Side-chain replacements in a nanobody against a DUF4177 domain-containing protein

The target is a DUF4177 domain-containing protein from Spartinivicinus.

Target sequence: MHKIVYTSIKTITVLLLFITPFAQAHDSVQELAYCEAEPDGRNPDCYNISDRRRINSNLRDMLDDGWQLTSVVANSTTGLNYFYFTRLRE

Starting nanobody, numbered sequentially: EVQLVESGGGLVQPGGSLRLSCAASGRSFSSYDMGWFRQAPGKGRELVASIRAGSGRTYYPDSVEGRFTISRDNAKRMVYLQMNSLRAEDTAVYYCAAGDPLDPGEEYHYWGQGTQVTVSS

In silico complex, binder last:
């Protein structure tokens, strides 16, 4: 039996599914990304989940590239934060 | 898939040292975040060391900081945990774990079967 602890961060995945606006049911495609970084945003590790690629960027570059910060979630174990971003692609 | 096999556990006296190894098989080892967890009987699993694939950033909880060191060798597909100044409370089964940061939902997706570490006189 695998009670594999797919559950703790999976709450975050479920939350990501609820970030998208309800009004976007038509033709928009939302992209999803996140960065793990210090609480002030330094030293990020960033990933585009939608295209499955590591992003070699900082938080400012994410915003400059059209990403919108939608939530910040603390990693209570490490003291780092997850910064979640969405972007509409048409 | 990634398969993880720990080794190096055993019996050691308080104040002693032990080095755990984790051999990884499967593709893309270098892109995984790696961690060491431990679980004492009747307790939950706790993270004792982690290392991120991208930045190489390490994390240690206060209970082991300064005593434990995680390292990785991507060419050999190995992860290590150097444990120094061991104490009785470090007695646990130690698990190696790997997480794909591109697969949201879990921080760690793959787990080894564990290796027993016992710190006792």

Every structure and every change in binding here comes from computation rather than measurement.

In trial 1, replacing the binder's Tyr59 and His109 with Lys is a predicted loss for binding. Tyr59, in CDR2, lies against target Thr77 and Thr78 and hydrogen-bonds to the Thr77 backbone, while His109 has no lasting contact. The variant cannot be placed reliably, so blaming the missing ring is only an inference.

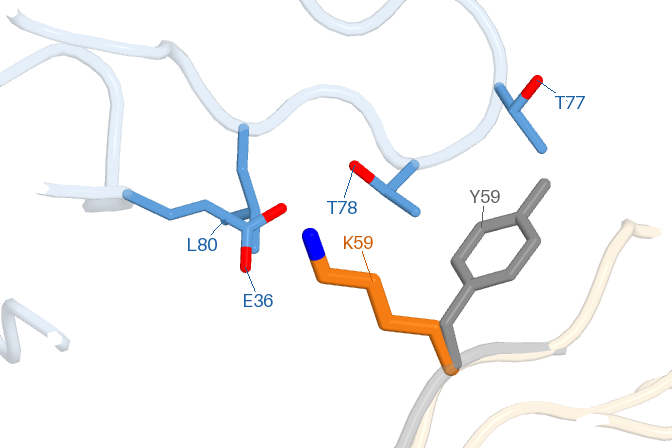
Tyr59 to Lys, overlaid on the earlier pose, with the old side chain gray, the new one orange and target Glu36, Thr77, Thr78 and Leu80 blue. Dashes in these pictures mark polar contacts in a single prediction; the text goes by what most predictions agree on, which may be fewer bonds.

The predicted effect of trial 2, Arg52 to Leu with Tyr59 to Leu, is that binding gets weaker. Leucine can reproduce neither binder Arg52's salt bridge to target Glu36 nor the tyrosine's hydrogen bond. Either could matter, and no dependable pose emerges.

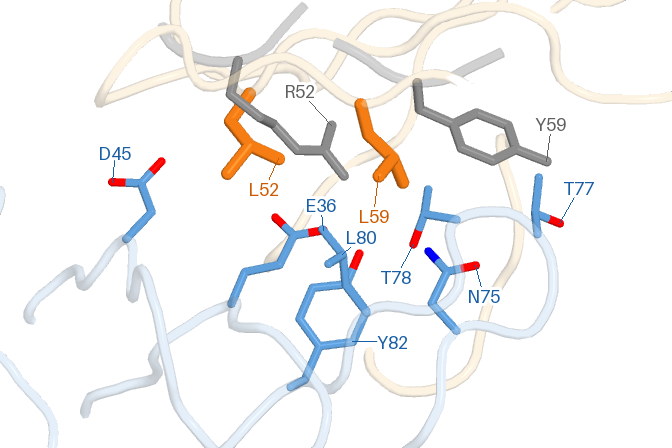
Arg52 to Leu and Tyr59 to Leu, near target Glu36, Asp45, Thr77 and Thr78.

Against the running best, trial 3, Gly54 to Glu, ranks lower for predicted binding. This CDR2 glycine grazes target Asp45, Tyr47 and Arg54. A glutamate might be crowded there or repelled by Asp45, though its placement is uncertain.

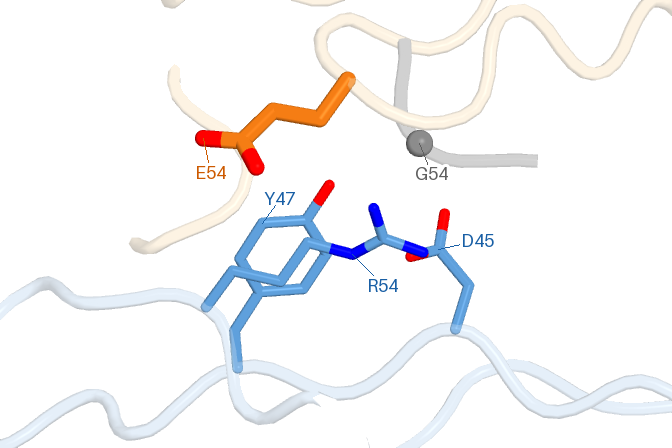
Gly54 to Glu, beside target Asp45, Tyr47 and Arg54.

Trial 4, Ser55 to His with Tyr59 to Leu, is computed to be affinity-reducing. Ser55 hydrogen-bonds to target Asp45 through both backbone and side chain, an arrangement a bulky ring may spoil. With paired replacements and no trustworthy pose, the cause stays open.

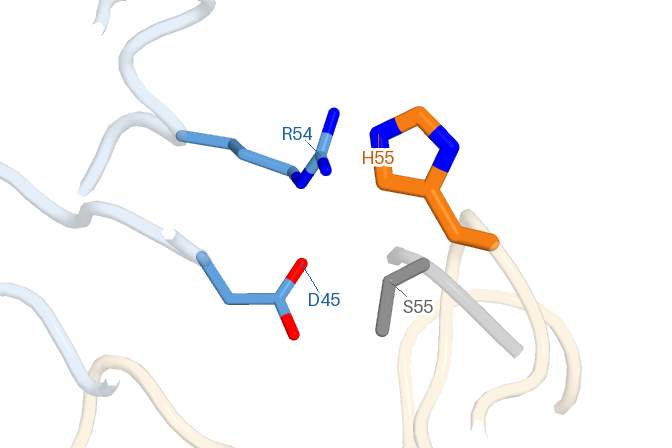
Ser55 to His, overlaid on the earlier pose, with target Asp45 and Arg54.

The predicted binding outcome for trial 5, Arg57 to Leu, is a loss. Arg57 rests against target Asn43 and Leu80. A purely nonpolar side chain may suit this partly polar patch poorly, but the new contacts are unresolved.

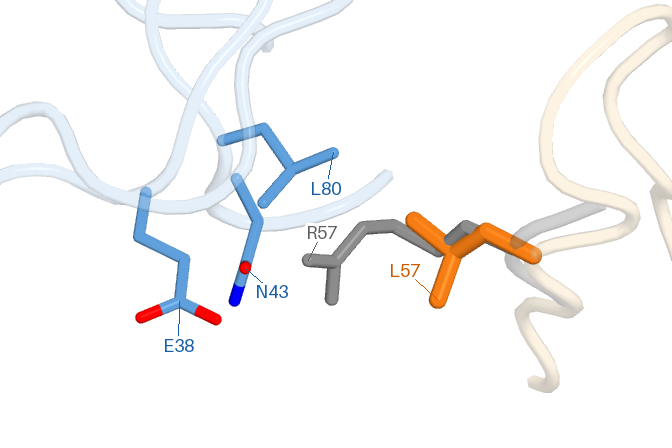
Arg57 to Leu, overlaid on the earlier pose, with target Glu38, Asn43 and Leu80.

Trial 6 sets Ser55 to Asn against the running best, and the predicted advantage goes to the running best. No reliable pose results, but this lone replacement suggests that target Asp45 prefers serine's short hydroxyl to a longer polar group.

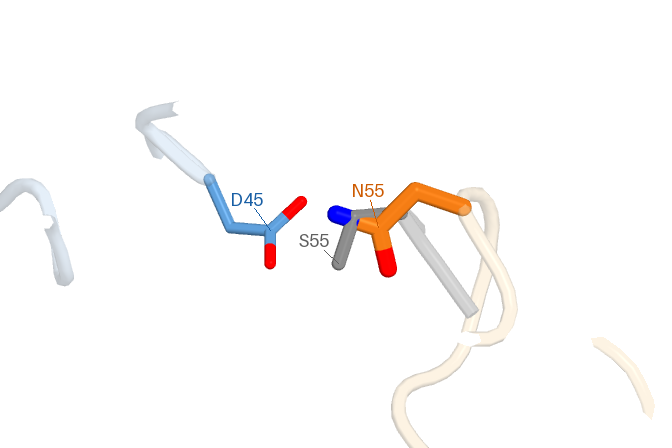
Ser55 to Asn, overlaid on the earlier pose, with target Asp45.

Trial 7, combining Gly54 to Glu, Gly105 to Glu and Tyr108 to Asp, is a modelled loss for binding. Gly105 and Tyr108, in CDR3, have no stable contacts to lose, and the variant's pose is uncertain. Glu54 is already unfavorable alone, so the other acids cannot be judged.

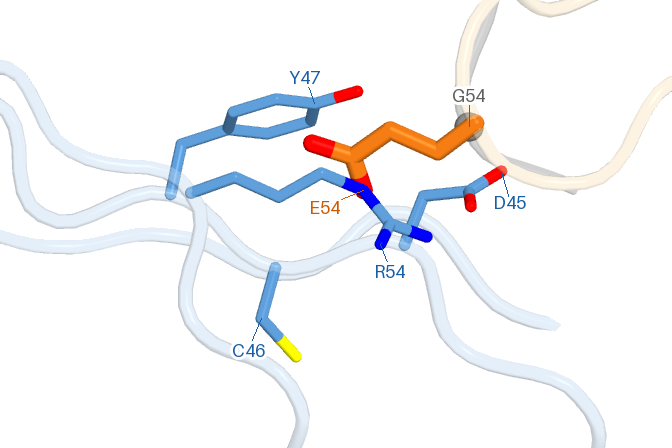
Gly54 to Glu, overlaid on the earlier pose, with target Asp45, Cys46, Tyr47 and Arg54.

In trial 8, the expected effect of Ser28 to Thr, Gly54 to Ala and Arg57 to Ser is that binding weakens. Ser28, in CDR1, has no steady partner. The other replacements add bulk near target Asp45 and remove it near Asn43 and Leu80, but no credible pose shows which matters.

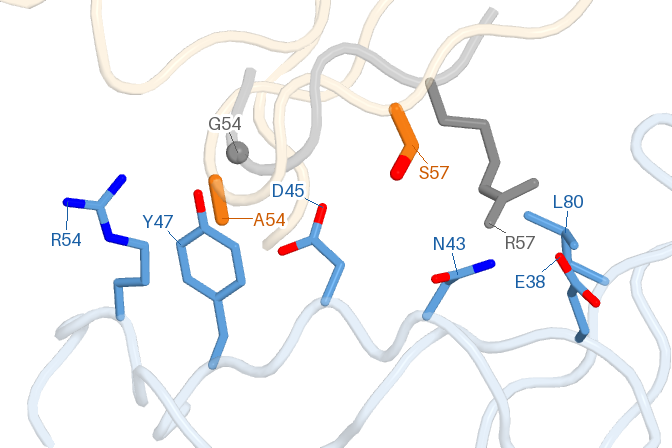
Arg57 to Ser and Gly54 to Ala, near target Glu38, Asn43, Asp45 and Tyr47.

Benchmarked against the running best, still the starting design, trial 9, Arg57 to Ser with Gly99 to Arg, ranks far higher for predicted binding. Ser57 hydrogen-bonds to target Glu38. Where Gly99 has no lasting contact, Arg99 forms a salt bridge with target Glu36, hydrogen-bonds to Tyr34 and leans on Tyr82.

The pose shifts. Binder Arg52 loses its bridge to target Glu36, and binder Asp33 succeeds Glu107 as the like charge beside that acid. Tyr59 loses its hydrogen bond, while framework Phe37 and Leu47 gain packing on target Thr77 and Thr78, respectively. Arg99 is a tempting explanation, but neither replacement is tested alone. Both are carried forward.

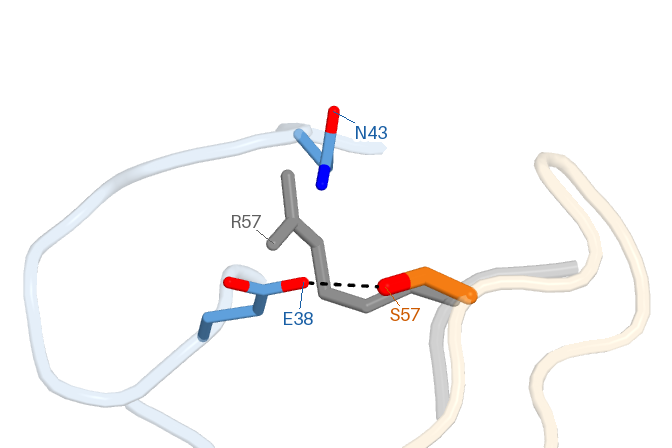
Arg57 to Ser, with the old binder overlaid on the new pose, near target Glu38 and Asn43.

Trial 10, Leu102 to Arg, is predicted to reduce affinity. This CDR3 leucine lies against target Tyr47, Arg52 and Arg53, with a backbone hydrogen bond to that Arg52. The new arginine keeps some packing but loses the bond and brings like charges together. Binder Arg99 also lets go of target Tyr34 and Tyr82, so the cost may extend beyond position 102.

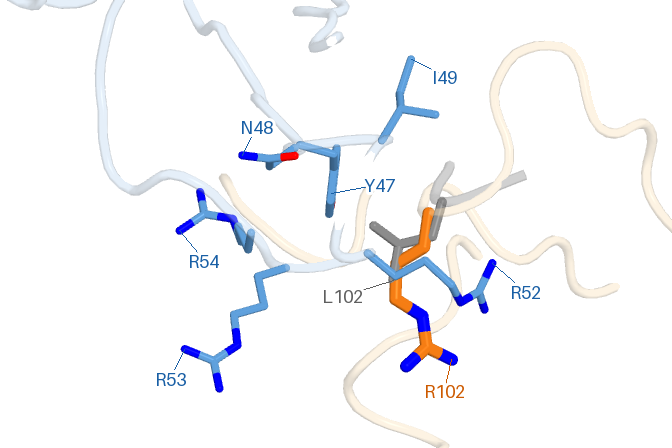
Leu102 to Arg, beside target Tyr47, Arg52 and Arg53.

For trial 11, Glu106 to Gly, the computed binding outcome is a loss. Glu106 rests on target Tyr82 and hydrogen-bonds to Tyr84, and glycine does neither. That, with lost framework packing on target Thr77 and Thr78, plausibly explains the result in this background.

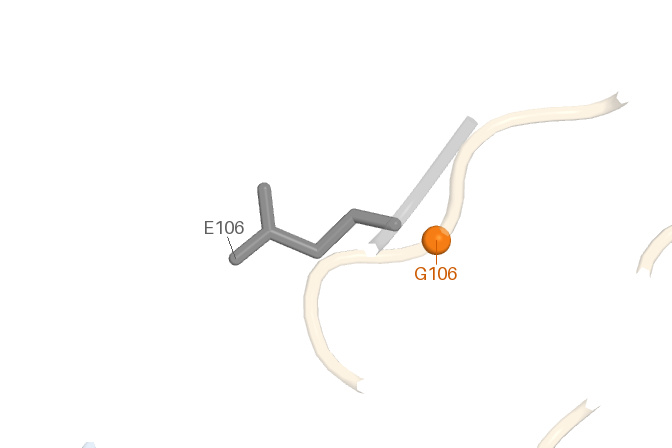
Glu106 to Gly, with the old binder overlaid on the new pose and no target residue near enough to draw.

Trial 12 sets Asp33 to Asn, Leu102 to Met and Glu106 to Gly against the running best, and the predicted advantage goes to the variant. In CDR1, Asn33 turns a like-charge encounter with target Glu36 into a hydrogen bond. Met102 keeps leucine's packing without its backbone bond. Gly106 only brushes the surface, but the neighboring Gly105 backbone now bonds to target Asn75.

Since Gly106 alone is unfavorable, its companions apparently outweigh or alter its effect, perhaps by relieving repulsion at Glu36. All three replacements are carried forward.

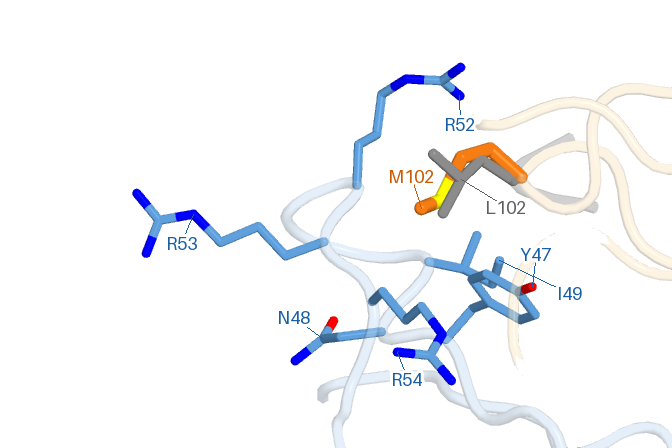
Leu102 to Met, beside target Tyr47, Arg52 and Arg53.

In trial 13, Met102 to Lys is a predicted gain for binding. Lysine lies along target Tyr47 and Arg52, despite sharing the latter's charge. Meanwhile binder Asp103 regains a salt bridge to target Arg52 that trial 12 removes, and binder Pro104 meets target Ile49. These neighboring gains may outweigh the repulsion, so charge alone seems not to explain trial 10. Lys102 joins the running best.

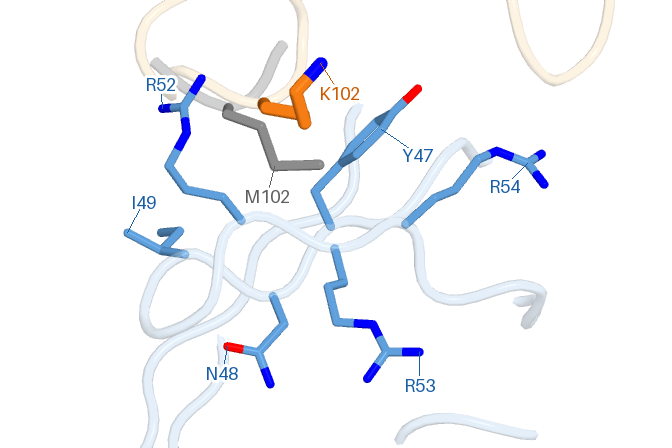
Met102 to Lys, beside target Tyr47, Ile49 and Arg52.

The modelled effect of trial 14, Ser28 to Thr, Lys102 to Leu and Gly106 to Glu, is that binding gets weaker. Thr28 finds no partner, Leu102 recovers its backbone bond, and Glu106 hydrogen-bonds to target Asn75 and Tyr84. However, binder Pro104 leaves target Tyr34 and Ile49, and binder Gly105 loses its bond to Asn75. The fit of the whole loop may count for more than the local gains.

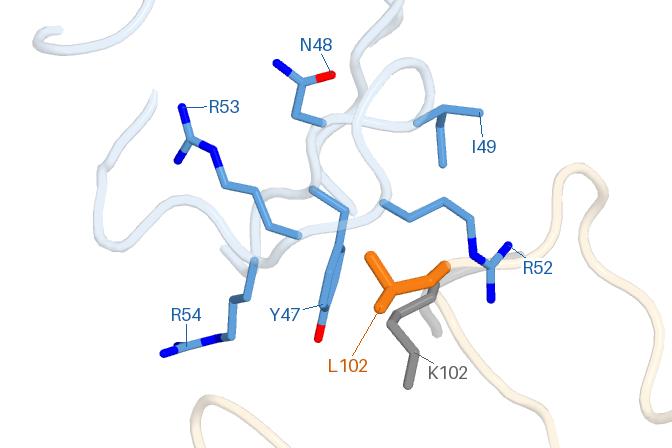
Lys102 to Leu, beside target Tyr47, Ile49 and Arg52.

Compared with the running best, trial 15, Gly54 to Pro, Asp103 to Phe and Tyr108 to Asp, ranks far lower for predicted binding. Pro54 presses on the patch glycine merely grazes, Phe103 trades a salt bridge with target Arg52 for packing, and Asp108 gives up a faint contact with target Thr78. Binder Asp100 also loses its bridge to that arginine, and binder Ser57 its bond to target Glu38. Added packing seems a poor substitute for these polar links, though no single replacement can be blamed.

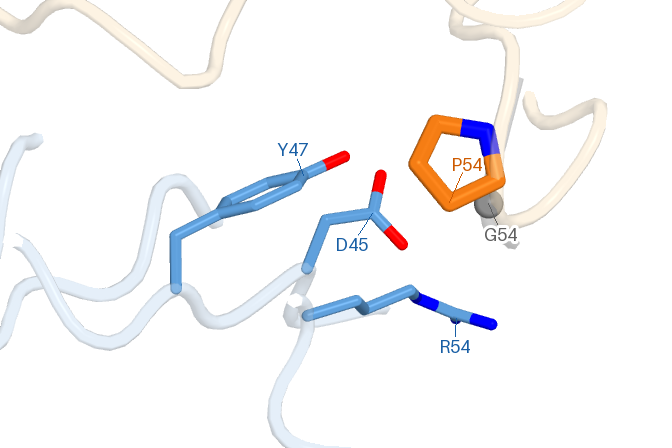
Gly54 to Pro, beside target Asp45, Tyr47 and Arg54.

Trial 16, Ser55 to His with Tyr59 to Gln, is modelled as affinity-reducing. His55 touches target Asn43 instead of bonding to Asp45, and Gln59 meets target Leu80 instead of Thr78 and Gly79. Binder Ser57 again loses its bond, so a loosened CDR2 hydrogen-bond network is a reasonable inference.

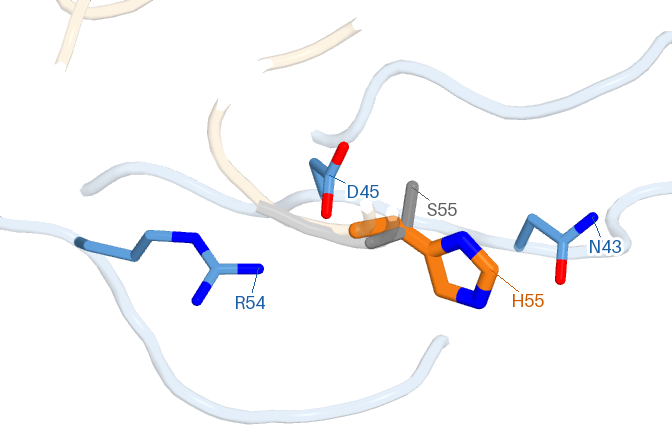
Ser55 to His, near target Asn43, Asp45 and Arg54.

The expected binding outcome for trial 17, Gly106 to Tyr, is a loss. The ring settles against target Asn75 and Tyr82, but binder Gly105 no longer bonds to Asn75, and framework Phe37 leaves target Thr77. Filling this space appears to displace more useful contacts.

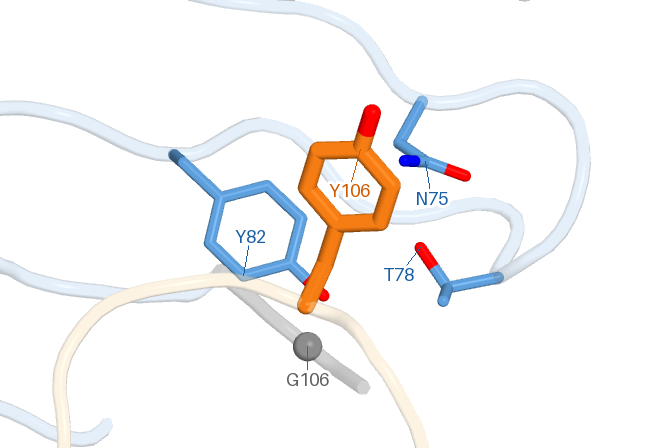
Gly106 to Tyr, near target Asn75, Thr78 and Tyr82.

Trial 18 sets Asn33 to His and Gly106 to Glu against the running best, and a large predicted advantage goes to the running best. His33 only skims target Glu36, losing asparagine's hydrogen bond. Glu106 engages target Asn75 and Tyr82, but the binder's Phe37 and Leu47 packing and its Ser57 bond disappear. The drop exceeds that of trial 14, which also contains Glu106, hinting at a role for position 33 without isolating it.

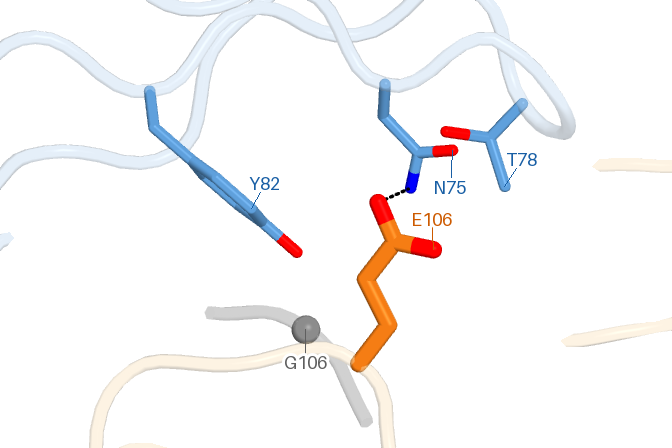
Gly106 to Glu, near target Asn75, Thr78 and Tyr82.

The overall best is the design from trial 13, carrying Asp33 to Asn, Arg57 to Ser, Gly99 to Arg, Leu102 to Lys and Glu106 to Gly. It ranks far above the start for predicted binding, and its interface is modelled with moderate confidence.

Final sequence: EVQLVESGGGLVQPGGSLRLSCAASGRSFSSYNMGWFRQAPGKGRELVASIRAGSGSTYYPDSVEGRFTISRDNAKRMVYLQMNSLRAEDTAVYYCAARDPKDPGGEYHYWGQGTQVTVSS

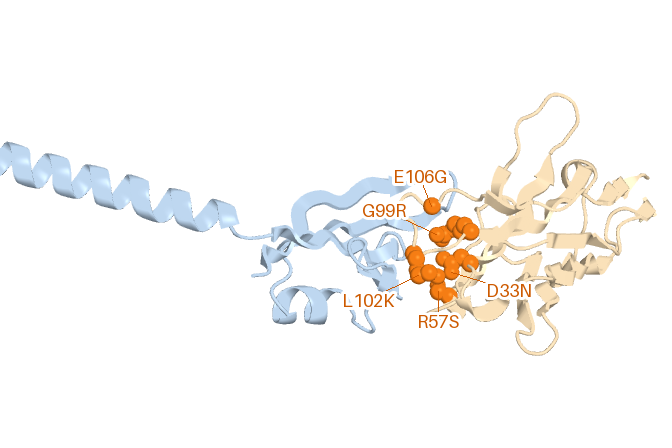
The whole final complex, with the target pale blue, the binder pale orange and side chains that differ from the start as orange spheres.

The predictions favor a binder that answers the target's acids with positive charge and hydrogen-bond donors: Arg99 and neutral Asn33 for target Glu36, binder Arg52 and a small Ser55 for target Asp45, and Ser57 for target Glu38. Target Arg52 is in turn met by acids at binder positions 100 and 103. Packing completes the interface, with binder Pro101, Lys102 and Pro104 over target Tyr34, Tyr47 and Ile49, and binder Phe37, Leu47 and Tyr59 against the target loop from Thr77 to Gly79. At position 102, lysine is preferred to methionine, whereas arginine fares worse than leucine.

The predictions disfavor enlarging binder Gly54 or Ser55 and putting leucine at 57. Every variant lacking Tyr59 also falls behind, though always with another replacement. Glycine at 106 is favored only in the company of the replacements at 33 and 102, where the Gly105 backbone reaches target Asn75. Above all, the predictions argue against side chains that gain contacts of their own at the expense of the surrounding hydrogen bonds and salt bridges.